Antibody variants against a Streptomyces recombinase-type protein

The target is a resolvase/invertase-type recombinase catalytic domain-containing protein from Streptomyces, or possibly one domain of it: MNDSLWGRLSAEGQQEVDRLIAAGRNVQAILVMRECATGLKPGIHECVDLLDWRFIALRQASDER

The starting binder is an antibody Fv: VH: QVQLVQSGAEVKKPGASVKVSCKASGYTFDFHFTHWVRQAPGQGLEWMGVILYRMGITKYAPRLQDRVTMTRDTSTSTVYMELSSLRSEDTAVYYCARYDWDLDDIDRSKIYWGQGTTVTVSS VL: DVVMTQSPLSLPVTLGQPASISCKSSQSLLDPDGINLLNWFQQRPGQSPRRLIYKASTRDSGVPDRFSGSGSGTDFTLKISRVEAEDVGVYYCMQFILLPWTFGQGTRLEIK

Modelled complex:
């Protein structure tokens, strides 16, 4: 599920978030979301929800390969 | 402890560009955000933008986004701010401010300031 | 942009007396988690800014406890319980809920 926070990151920001999640660097991924997203600074709960969604999406992509 | 040293004062003509450096001394931890803030003589502070050091990801103030570029050089622990098409109203002291987060505690940050770089734009 | 309005803009204070600075924002600075995204900075003459307070009420490391921040939403206050000579300078509030970050106009604190 794509939420509005994901679309508020640039392509480079999205790539960095996914890379950090894949490397197990969850706090850094949340900091990128909070500091680089356009619009109102996202809350921590919103960032954790996005992180969880991306984590599942990345594992599913890896499993389908 | 991190110390930030900025490049020296610059005098420029309108239409020129300026590139200000902000070099960190000490241990190089590569996940941090560096903000740039400027202050015209006798005036308040204006946020210009931010760069994520590791990947060079940037966000700029909308007023400046067509003229400002922030970059970094990981080999020298240096962040750069370049402002093009200079005008007299760009005369200001330019500060870098680096935010380092404790990676085990998202609520704790340390902030380091450069000493400021005076840029004077005059005909 | 979020407009930040400080008052007073000039604050002469007798040494040893309290000082209070107001900062109002044009929209709420509460994030979805109920955190006020408001900083206070001090700038002494000829120096770089220094963060005093973040998240409206949390003192930064090394900041004396005579400095305190309070308020929520759109109305915030910085208080100095006993002004010392070293407190001379300009104080700025800054919001960081929405880019671009914006500052108040500054409050110049002077010893009278």
């Amino acid at each position: 599920m794509n939420d509005s926070l994901w679309g508020r990151l640039s392509a480079e920001g999205q790539q960095e978030v996914d890379r950090l999640i894949a490397a197990g660097r969850n706090v850094q991924a949340i900091l990128v979301m909070r500091e680089c997203a356009t619009g109102l600074k996202p809350g921590i709960h919103e960032c954790v929800d996005l992180l969880d969604w991306r984590f599942i999406a990345l594992r599913q992509a890896s499993d389908e390969r | 402890q991190v110390q930030l040293v900025q490049s020296g004062a610059e005098v420029k003509k309108p239409g020129a560009s300026v590139k200000v450096s902000c070099k960190a001394s000490g241990y190089t931890f590569d996940f941090h955000f560096t903000h740039w803030v400027r202050q015209a003589p006798g005036q308040g502070l204006e946020w210009m933008g931010v760069i994520l050091y590791r990947m060079g990801i940037t966000k700029y103030a909308p007023r400046l986004q067509d003229r400002v570029t922030m970059t970094r050089d990981t080999s020298t622990s240096t962040v750069y701010m370049e402002l093009s098409s200079l005008r007299s109203e760009d005369t200001a002291v330019y500060y870098c401010a680096r935010y380092d987060w404790d990676l085990d505690d998202i609520d704790r940050s340390k902030i380091y300031w450069g000493q400021g770089t005076t840029v004077t734009v005059s005909s | 942009d979020v407009v930040m309005t400080q008052s007073p803009l000039s604050l002469p204070v007798t040494l040893g007396q309290p000082a209070s600075i107001s900062c109002k924002s044009s929209q709420s600075l509460l994030d979805p988690d109920g955190i006020n995204l408001l900083n206070w900075f001090q700038q002494r003459p000829g120096q770089s800014p220094r963060r005093l307070i973040y998240k409206a009420s949390t003192r930064d490391s090394g900041v004396p406890d005579r400095f305190s921040g309070s308020g929520s939403g759109t109305d915030f206050t910085l208080k100095i319980s006993r002004v010392e000579a070293e407190d001379v300078g300009v104080y700025y509030c800054m919001q960081f809920i929405l880019l671009p970050w914006t500052f108040g106009q500054g409050t110049r604190l002077e010893i009278k």

Heavy-chain residues carry the prefix H:, light-chain residues L:, and target residues none. Numbering is sequential along each chain and follows no antibody scheme.

The site centres on a target helix that presents Q28, L31, V32, E35 and C36 to the heavy chain, while CDR-H2 also reaches E12 and E16 on another helix. The light chain meets R34, the loop from G39 to G43, and I44 and H45 just beyond it. All structures are computer models, and effects on binding are predicted from their interfaces rather than measured. Each round mutates the baseline, the best design so far, and is compared with it.

Round 1. H:F31L and L:D33T are made together. H:F31 rests on Q28, L31 and V32, while L:D33 lies against G43 and I44 and hydrogen-bonds to the I44 backbone and to H45. Predicted affinity falls sharply, and the starting design remains the baseline. No reliable pose emerges, and the loss cannot be assigned to either mutation.

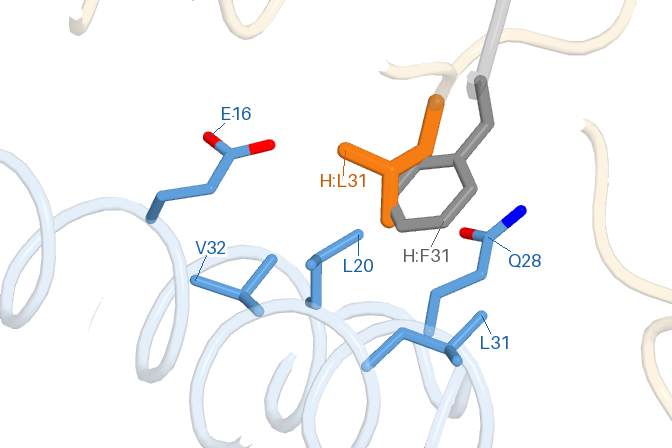
H:F31L is shown with Q28, L31 and V32, with the old side chain in gray, the new one in orange and target residues in blue. The close-ups each come from a single predicted structure, whose polar contacts are dashed; the discussion ignores those that don't recur across predictions.

Round 2. L:D31Y replaces a CDR-L1 aspartate that forms a salt bridge with R34. The variant is expected to be a much weaker binder and is dropped. Its placement on the target is uncertain, but tyrosine removes a charge and adds a bulky ring, either of which could be costly here.

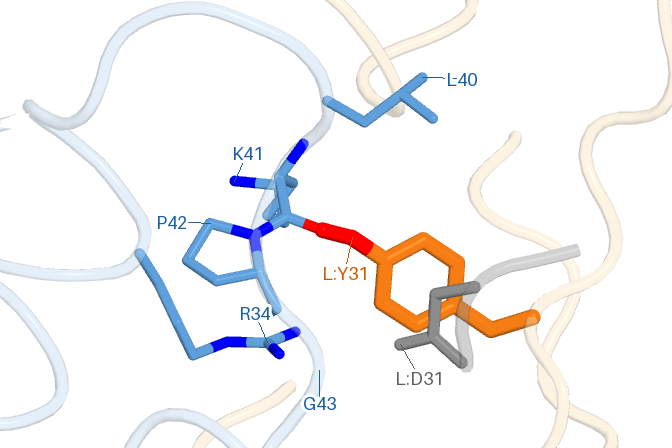
L:D31Y is shown with target residues R34 and L40 to G43.

Round 3. H:K59R exchanges one positive side chain for another where CDR-H2 touches C36. Predicted affinity is about the same, so lysine stays. Arginine hydrogen-bonds to the backbone of C36 and A37 and touches T38, while H:I106 loses contact with V27. The new bonds may only repay the cost of taking polar groups out of water.

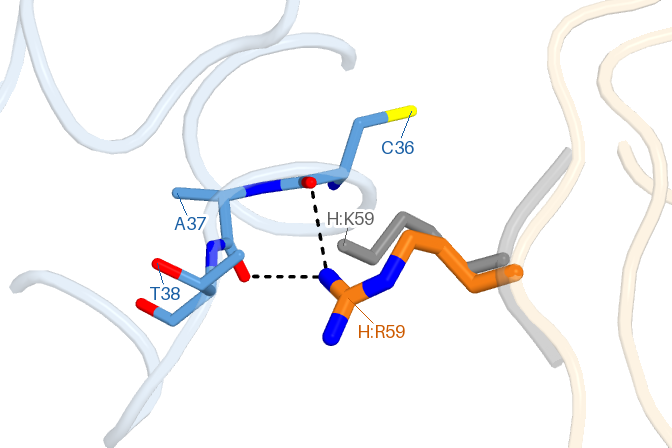
H:K59R is shown with target residues C36, A37 and T38.

Round 4. H:F33P alters the CDR-H1 phenylalanine that lies against L31 and E35. The variant is predicted to bind far worse and is set aside. There is no dependable model of its contacts. Proline removes the aromatic ring and constrains the backbone, so both packing and loop shape could suffer.

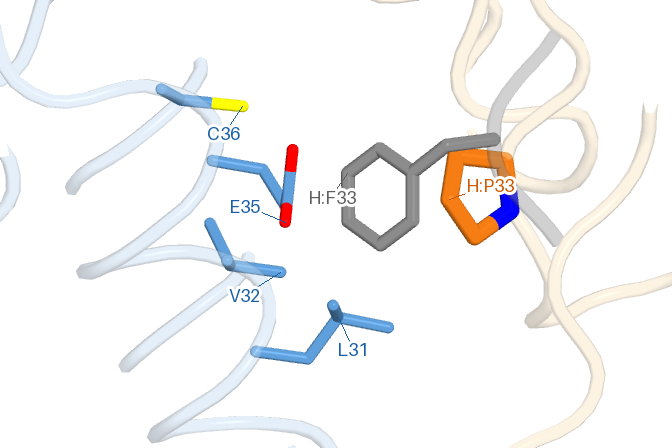
H:F33P is shown with target residues L31, V32, E35 and C36.

Round 5. L:F96I replaces a CDR-L3 ring that rests against K41. Predicted affinity is essentially unchanged, and the baseline keeps phenylalanine. Isoleucine also touches K41, which suggests that this contact does not require an aromatic side chain.

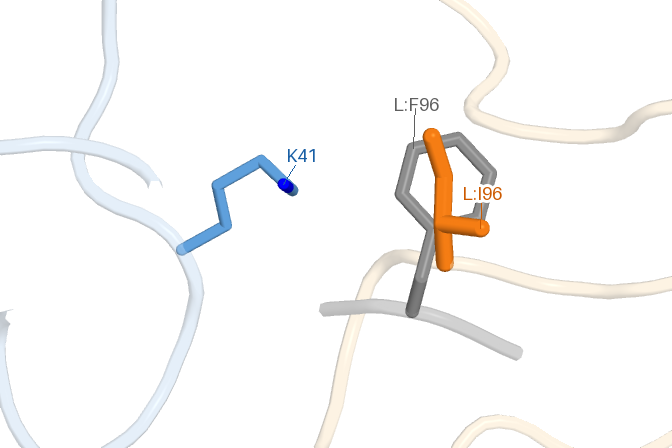
L:F96I is shown with target residue K41.

Round 6. L:I97F changes the next residue, which contacts L40 and forms a backbone-to-backbone hydrogen bond with K41. The variant is predicted to bind worse and is not kept. Phenylalanine preserves both interactions, while L:L98 loses G39 and H:K59 gains a hydrogen bond to the A37 backbone. The larger ring may shift how CDR-L3 sits on the target loop.

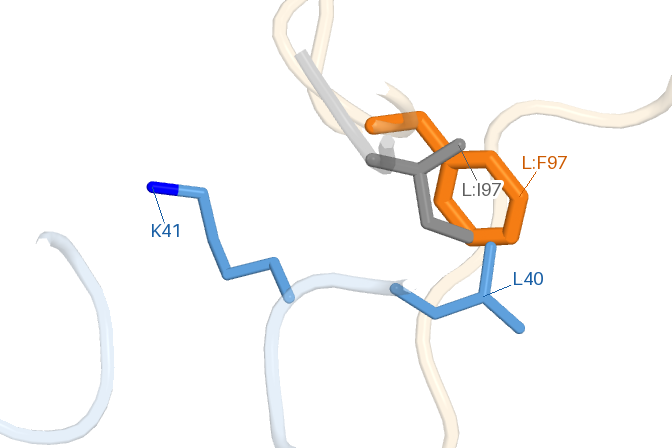
L:I97F is shown with target residues L40 and K41.

Round 7. H:F31Y and H:F33D change both CDR-H1 rings at the interface, which together cover Q28, L31, V32 and E35. Predicted affinity falls steeply, and neither mutation is retained. The pose is unresolved. An aspartate could be repelled by E35 and would cover L31 poorly, but its effect cannot be separated from that of the tyrosine.

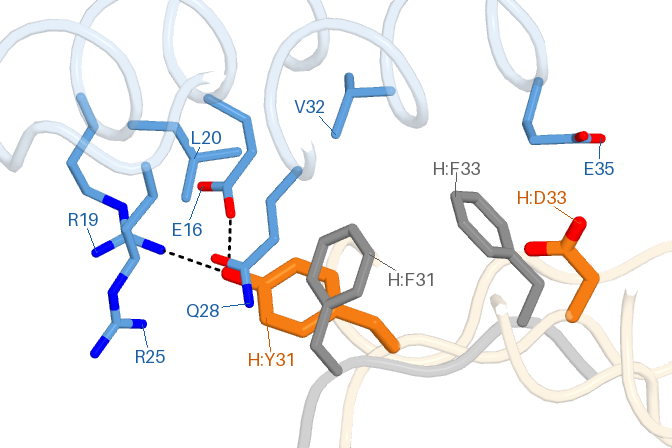
H:F31Y and H:F33D are shown with target residues including E16, Q28, V32 and E35.

Round 8. L:D33I replaces the aspartate that hydrogen-bonds to H45 and the I44 backbone. This variant is expected to be a weaker binder, so the baseline stands. Its contacts cannot be read reliably, but an isoleucine side chain cannot accept hydrogen bonds, which is a plausible reason for the loss.

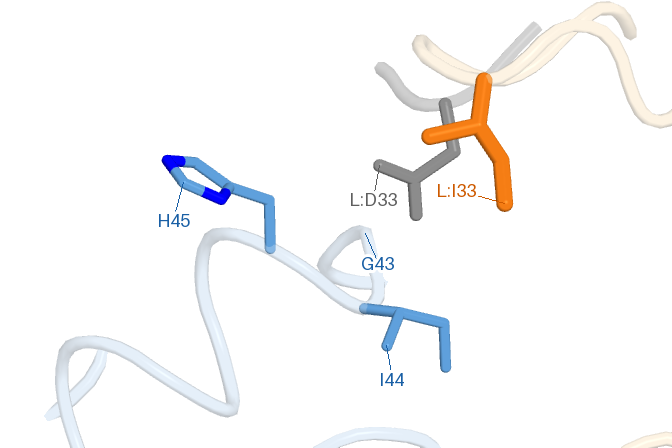
L:D33I is shown with target residues G43, I44 and H45.

Round 9. L:I97D puts an acid in place of the isoleucine beside L40 and K41. Predicted affinity falls a long way, and isoleucine stays. No trustworthy pose is available. A charged group probably makes a poor partner for the hydrophobic L40, since it would give up water for little in return.

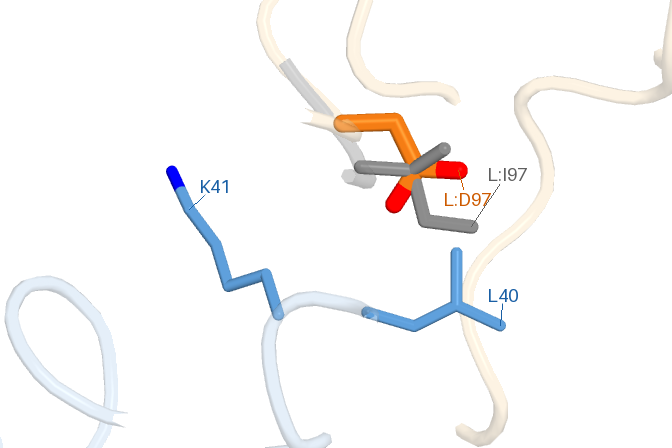
L:I97D is shown with target residues L40 and K41.

Round 10. H:R54S replaces a CDR-H2 arginine that forms a salt bridge with E16 and sits close to the positively charged R19. The variant is predicted to bind far better and becomes the baseline. Serine still engages E16, now through a hydrogen bond. The gain likely comes from relieving repulsion with R19, so a salt bridge should be judged together with the charges around it.

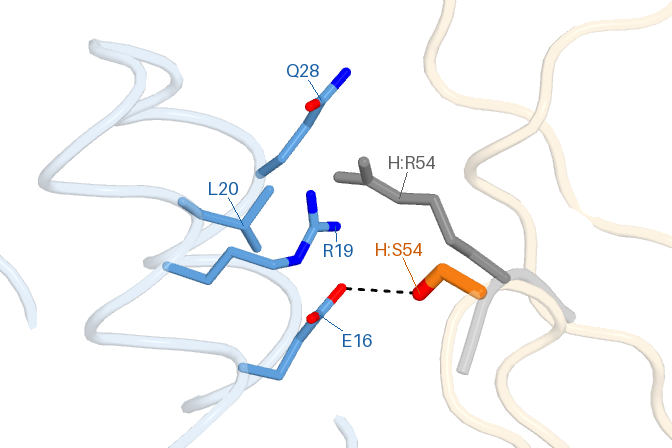
H:R54S is shown with target residues E16, R19, L20 and Q28.

Round 11. H:I57L and L:I97L turn two isoleucines into leucines. In the baseline, H:I57 touches E12, and L:I97 contacts L40 and the K41 backbone. Predicted affinity falls, and both mutations are discarded. H:L57 touches C36 instead of E12, H:F33 also reaches C36, and L:L97 keeps the old contacts. Side-chain branching may matter, although this round cannot show at which position.

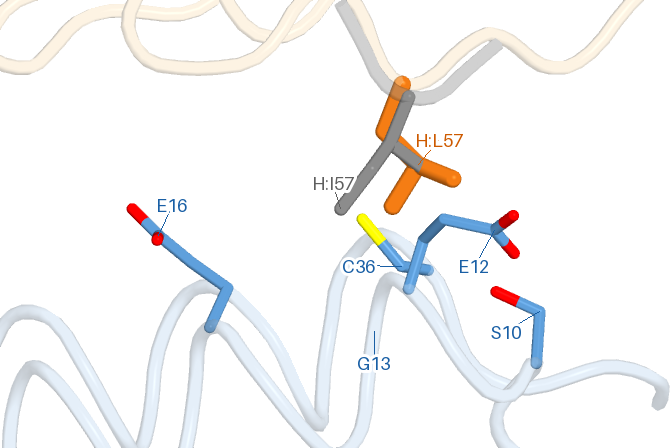
H:I57L is shown with target residues E12, G13, E16 and C36.

Round 12. L:D33L returns to the aspartate that lies on G43 and bonds to H45 and the I44 backbone. The result is expected to be a far weaker binder and is not carried forward. Leucine touches I44 and H45 but makes no hydrogen bond. Elsewhere, H:K59 loses C36 and L:D31 loses its salt bridge, while H:W101 gains contact with E35. As with isoleucine, nonpolar contact seems unable to replace the aspartate's polar bonds.

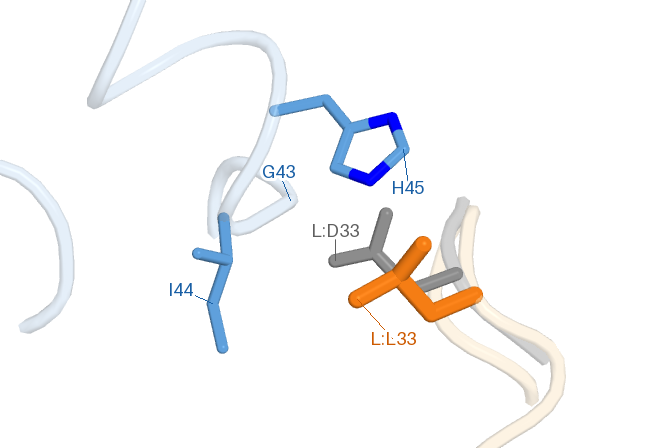
L:D33L is shown with target residues G43, I44 and H45.

Round 13. H:F33Q substitutes glutamine for the ring on L31 and E35. Predicted affinity falls heavily, so phenylalanine remains. The model settles on no clear binding arrangement. Glutamine has neither proline's rigidity nor aspartate's charge, so loss of the large hydrophobic ring is the simplest explanation that fits all three.

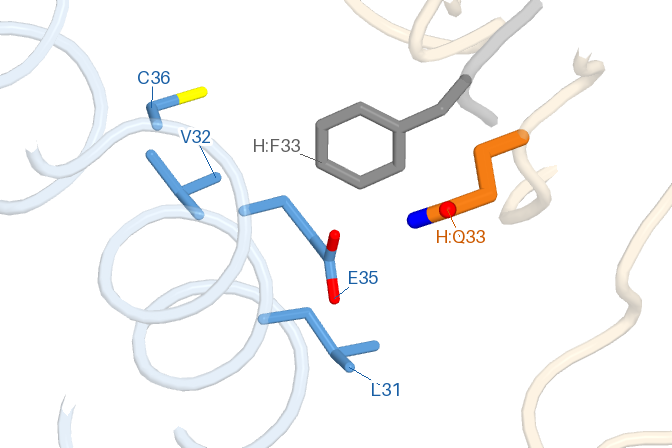
H:F33Q is shown with target residues L31, V32, E35 and C36.

Round 14. L:L37I changes a CDR-L1 leucine that rests against K41. The variant is predicted to bind worse, leaving the baseline as it is. Isoleucine still touches K41, while L:L98 loses L40 and H:F33 gains C36. Branching nearer the backbone may disturb the fit along the target loop, though the contacts offer no firm explanation.

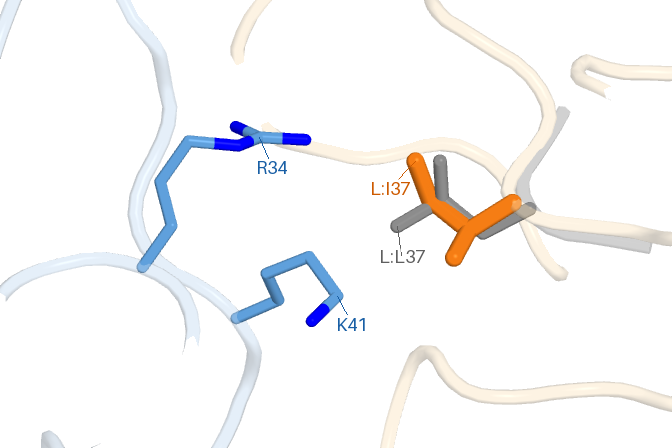
L:L37I is shown with target residues R34 and K41.

Round 15. H:F31V shortens the side chain that spans Q28, L31 and V32. Predicted affinity falls, and the ring is retained. Valine touches L20 and Q28 but no longer reaches L31 or V32. H:D30 gains a salt bridge with R19 and H:F33 gains C36, but these apparently do not make up for the lost hydrophobic packing.

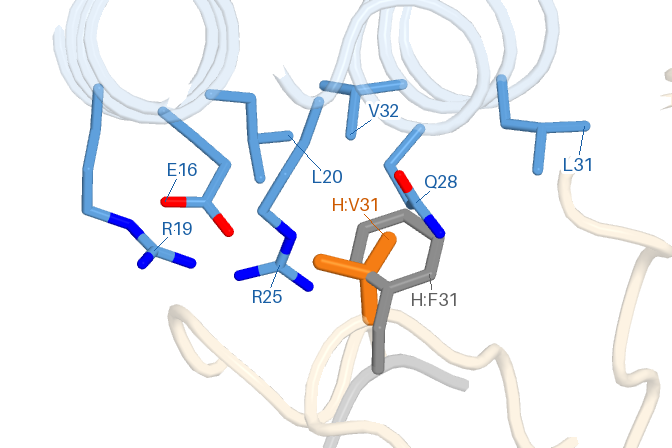
H:F31V is shown with target residues R19, L20, Q28, L31 and V32.

Round 16. L:F96S puts a small polar residue in place of the ring against K41. The variant is expected to be a stronger binder, and the mutation joins H:R54S in the baseline. L:S96 hydrogen-bonds to K41 through its own backbone, and H:W101 gains contact with E35. Since isoleucine makes little difference here, the small size of serine may be what lets K41 approach. The salt bridge from L:D31 to R34 disappears, suggesting that its loss alone does not explain round 2.

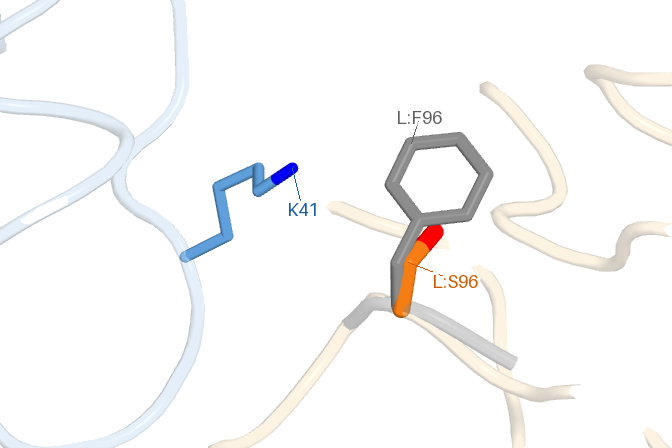
L:F96S is shown with target residue K41.

Round 17. H:M55G removes a CDR-H2 side chain that touches Q15 and E16, and H:W101Y changes the CDR-H3 ring on L31 and E35. Predicted affinity rises, and both mutations enter the baseline. Glycine only grazes E16, tyrosine keeps the tryptophan's partners, and H:I57 gains G13 and C36. Glycine may let CDR-H2 settle closer, or the smaller ring may fit better, but neither mutation is tested alone.

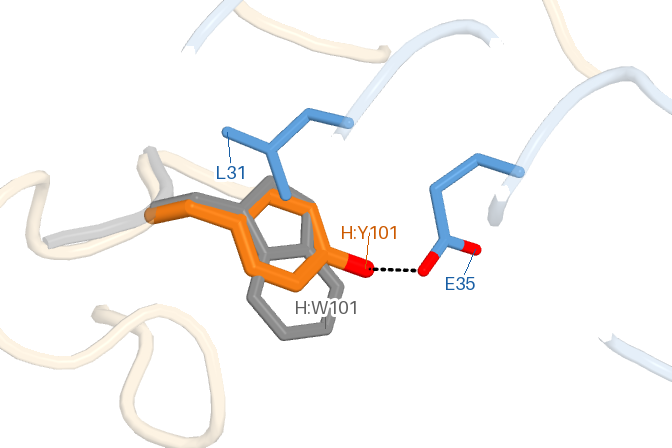
H:W101Y is shown with target residues L31 and E35.

The best design of the series carries H:R54S, H:M55G, H:W101Y and L:F96S. Its interface is modelled with confidence, and it is predicted to bind far better than the start.

Its sequence is: VH: QVQLVQSGAEVKKPGASVKVSCKASGYTFDFHFTHWVRQAPGQGLEWMGVILYSGGITKYAPRLQDRVTMTRDTSTSTVYMELSSLRSEDTAVYYCARYDYDLDDIDRSKIYWGQGTTVTVSS VL: DVVMTQSPLSLPVTLGQPASISCKSSQSLLDPDGINLLNWFQQRPGQSPRRLIYKASTRDSGVPDRFSGSGSGTDFTLKISRVEAEDVGVYYCMQSILLPWTFGQGTRLEIK

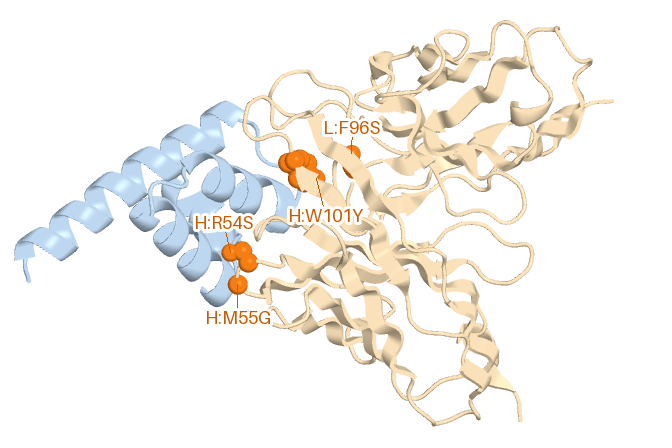
The whole final complex is shown with the target in pale blue, the binder in pale orange and the side chains that differ from the start as orange spheres.

On the central helix, the predictions favor aromatic cover for L31, V32 and E35, supplied by phenylalanines at H:31 and H:33 and a ring at H:101. Valine at H:31, and especially proline or glutamine at H:33, lowers predicted affinity. Near E16 and R19, they favor a small, neutral hydrogen-bonding residue at H:54 over arginine. Glycine at H:55 and tyrosine at H:101 are supported only as a pair. The final model also has salt bridges from H:D30 to R25 and from H:D107 to R34, though no round tests them.

Along the target loop and the helix that follows it, the predictions favor aspartate at L:33 to bond with the I44 backbone, isoleucine at L:97 against L40, and leucine at L:37 with serine at L:96 around K41. They disfavor hydrophobic replacements at L:33, an acid or a bulky ring at L:97, tyrosine at L:31 and even the modest change to isoleucine at L:37.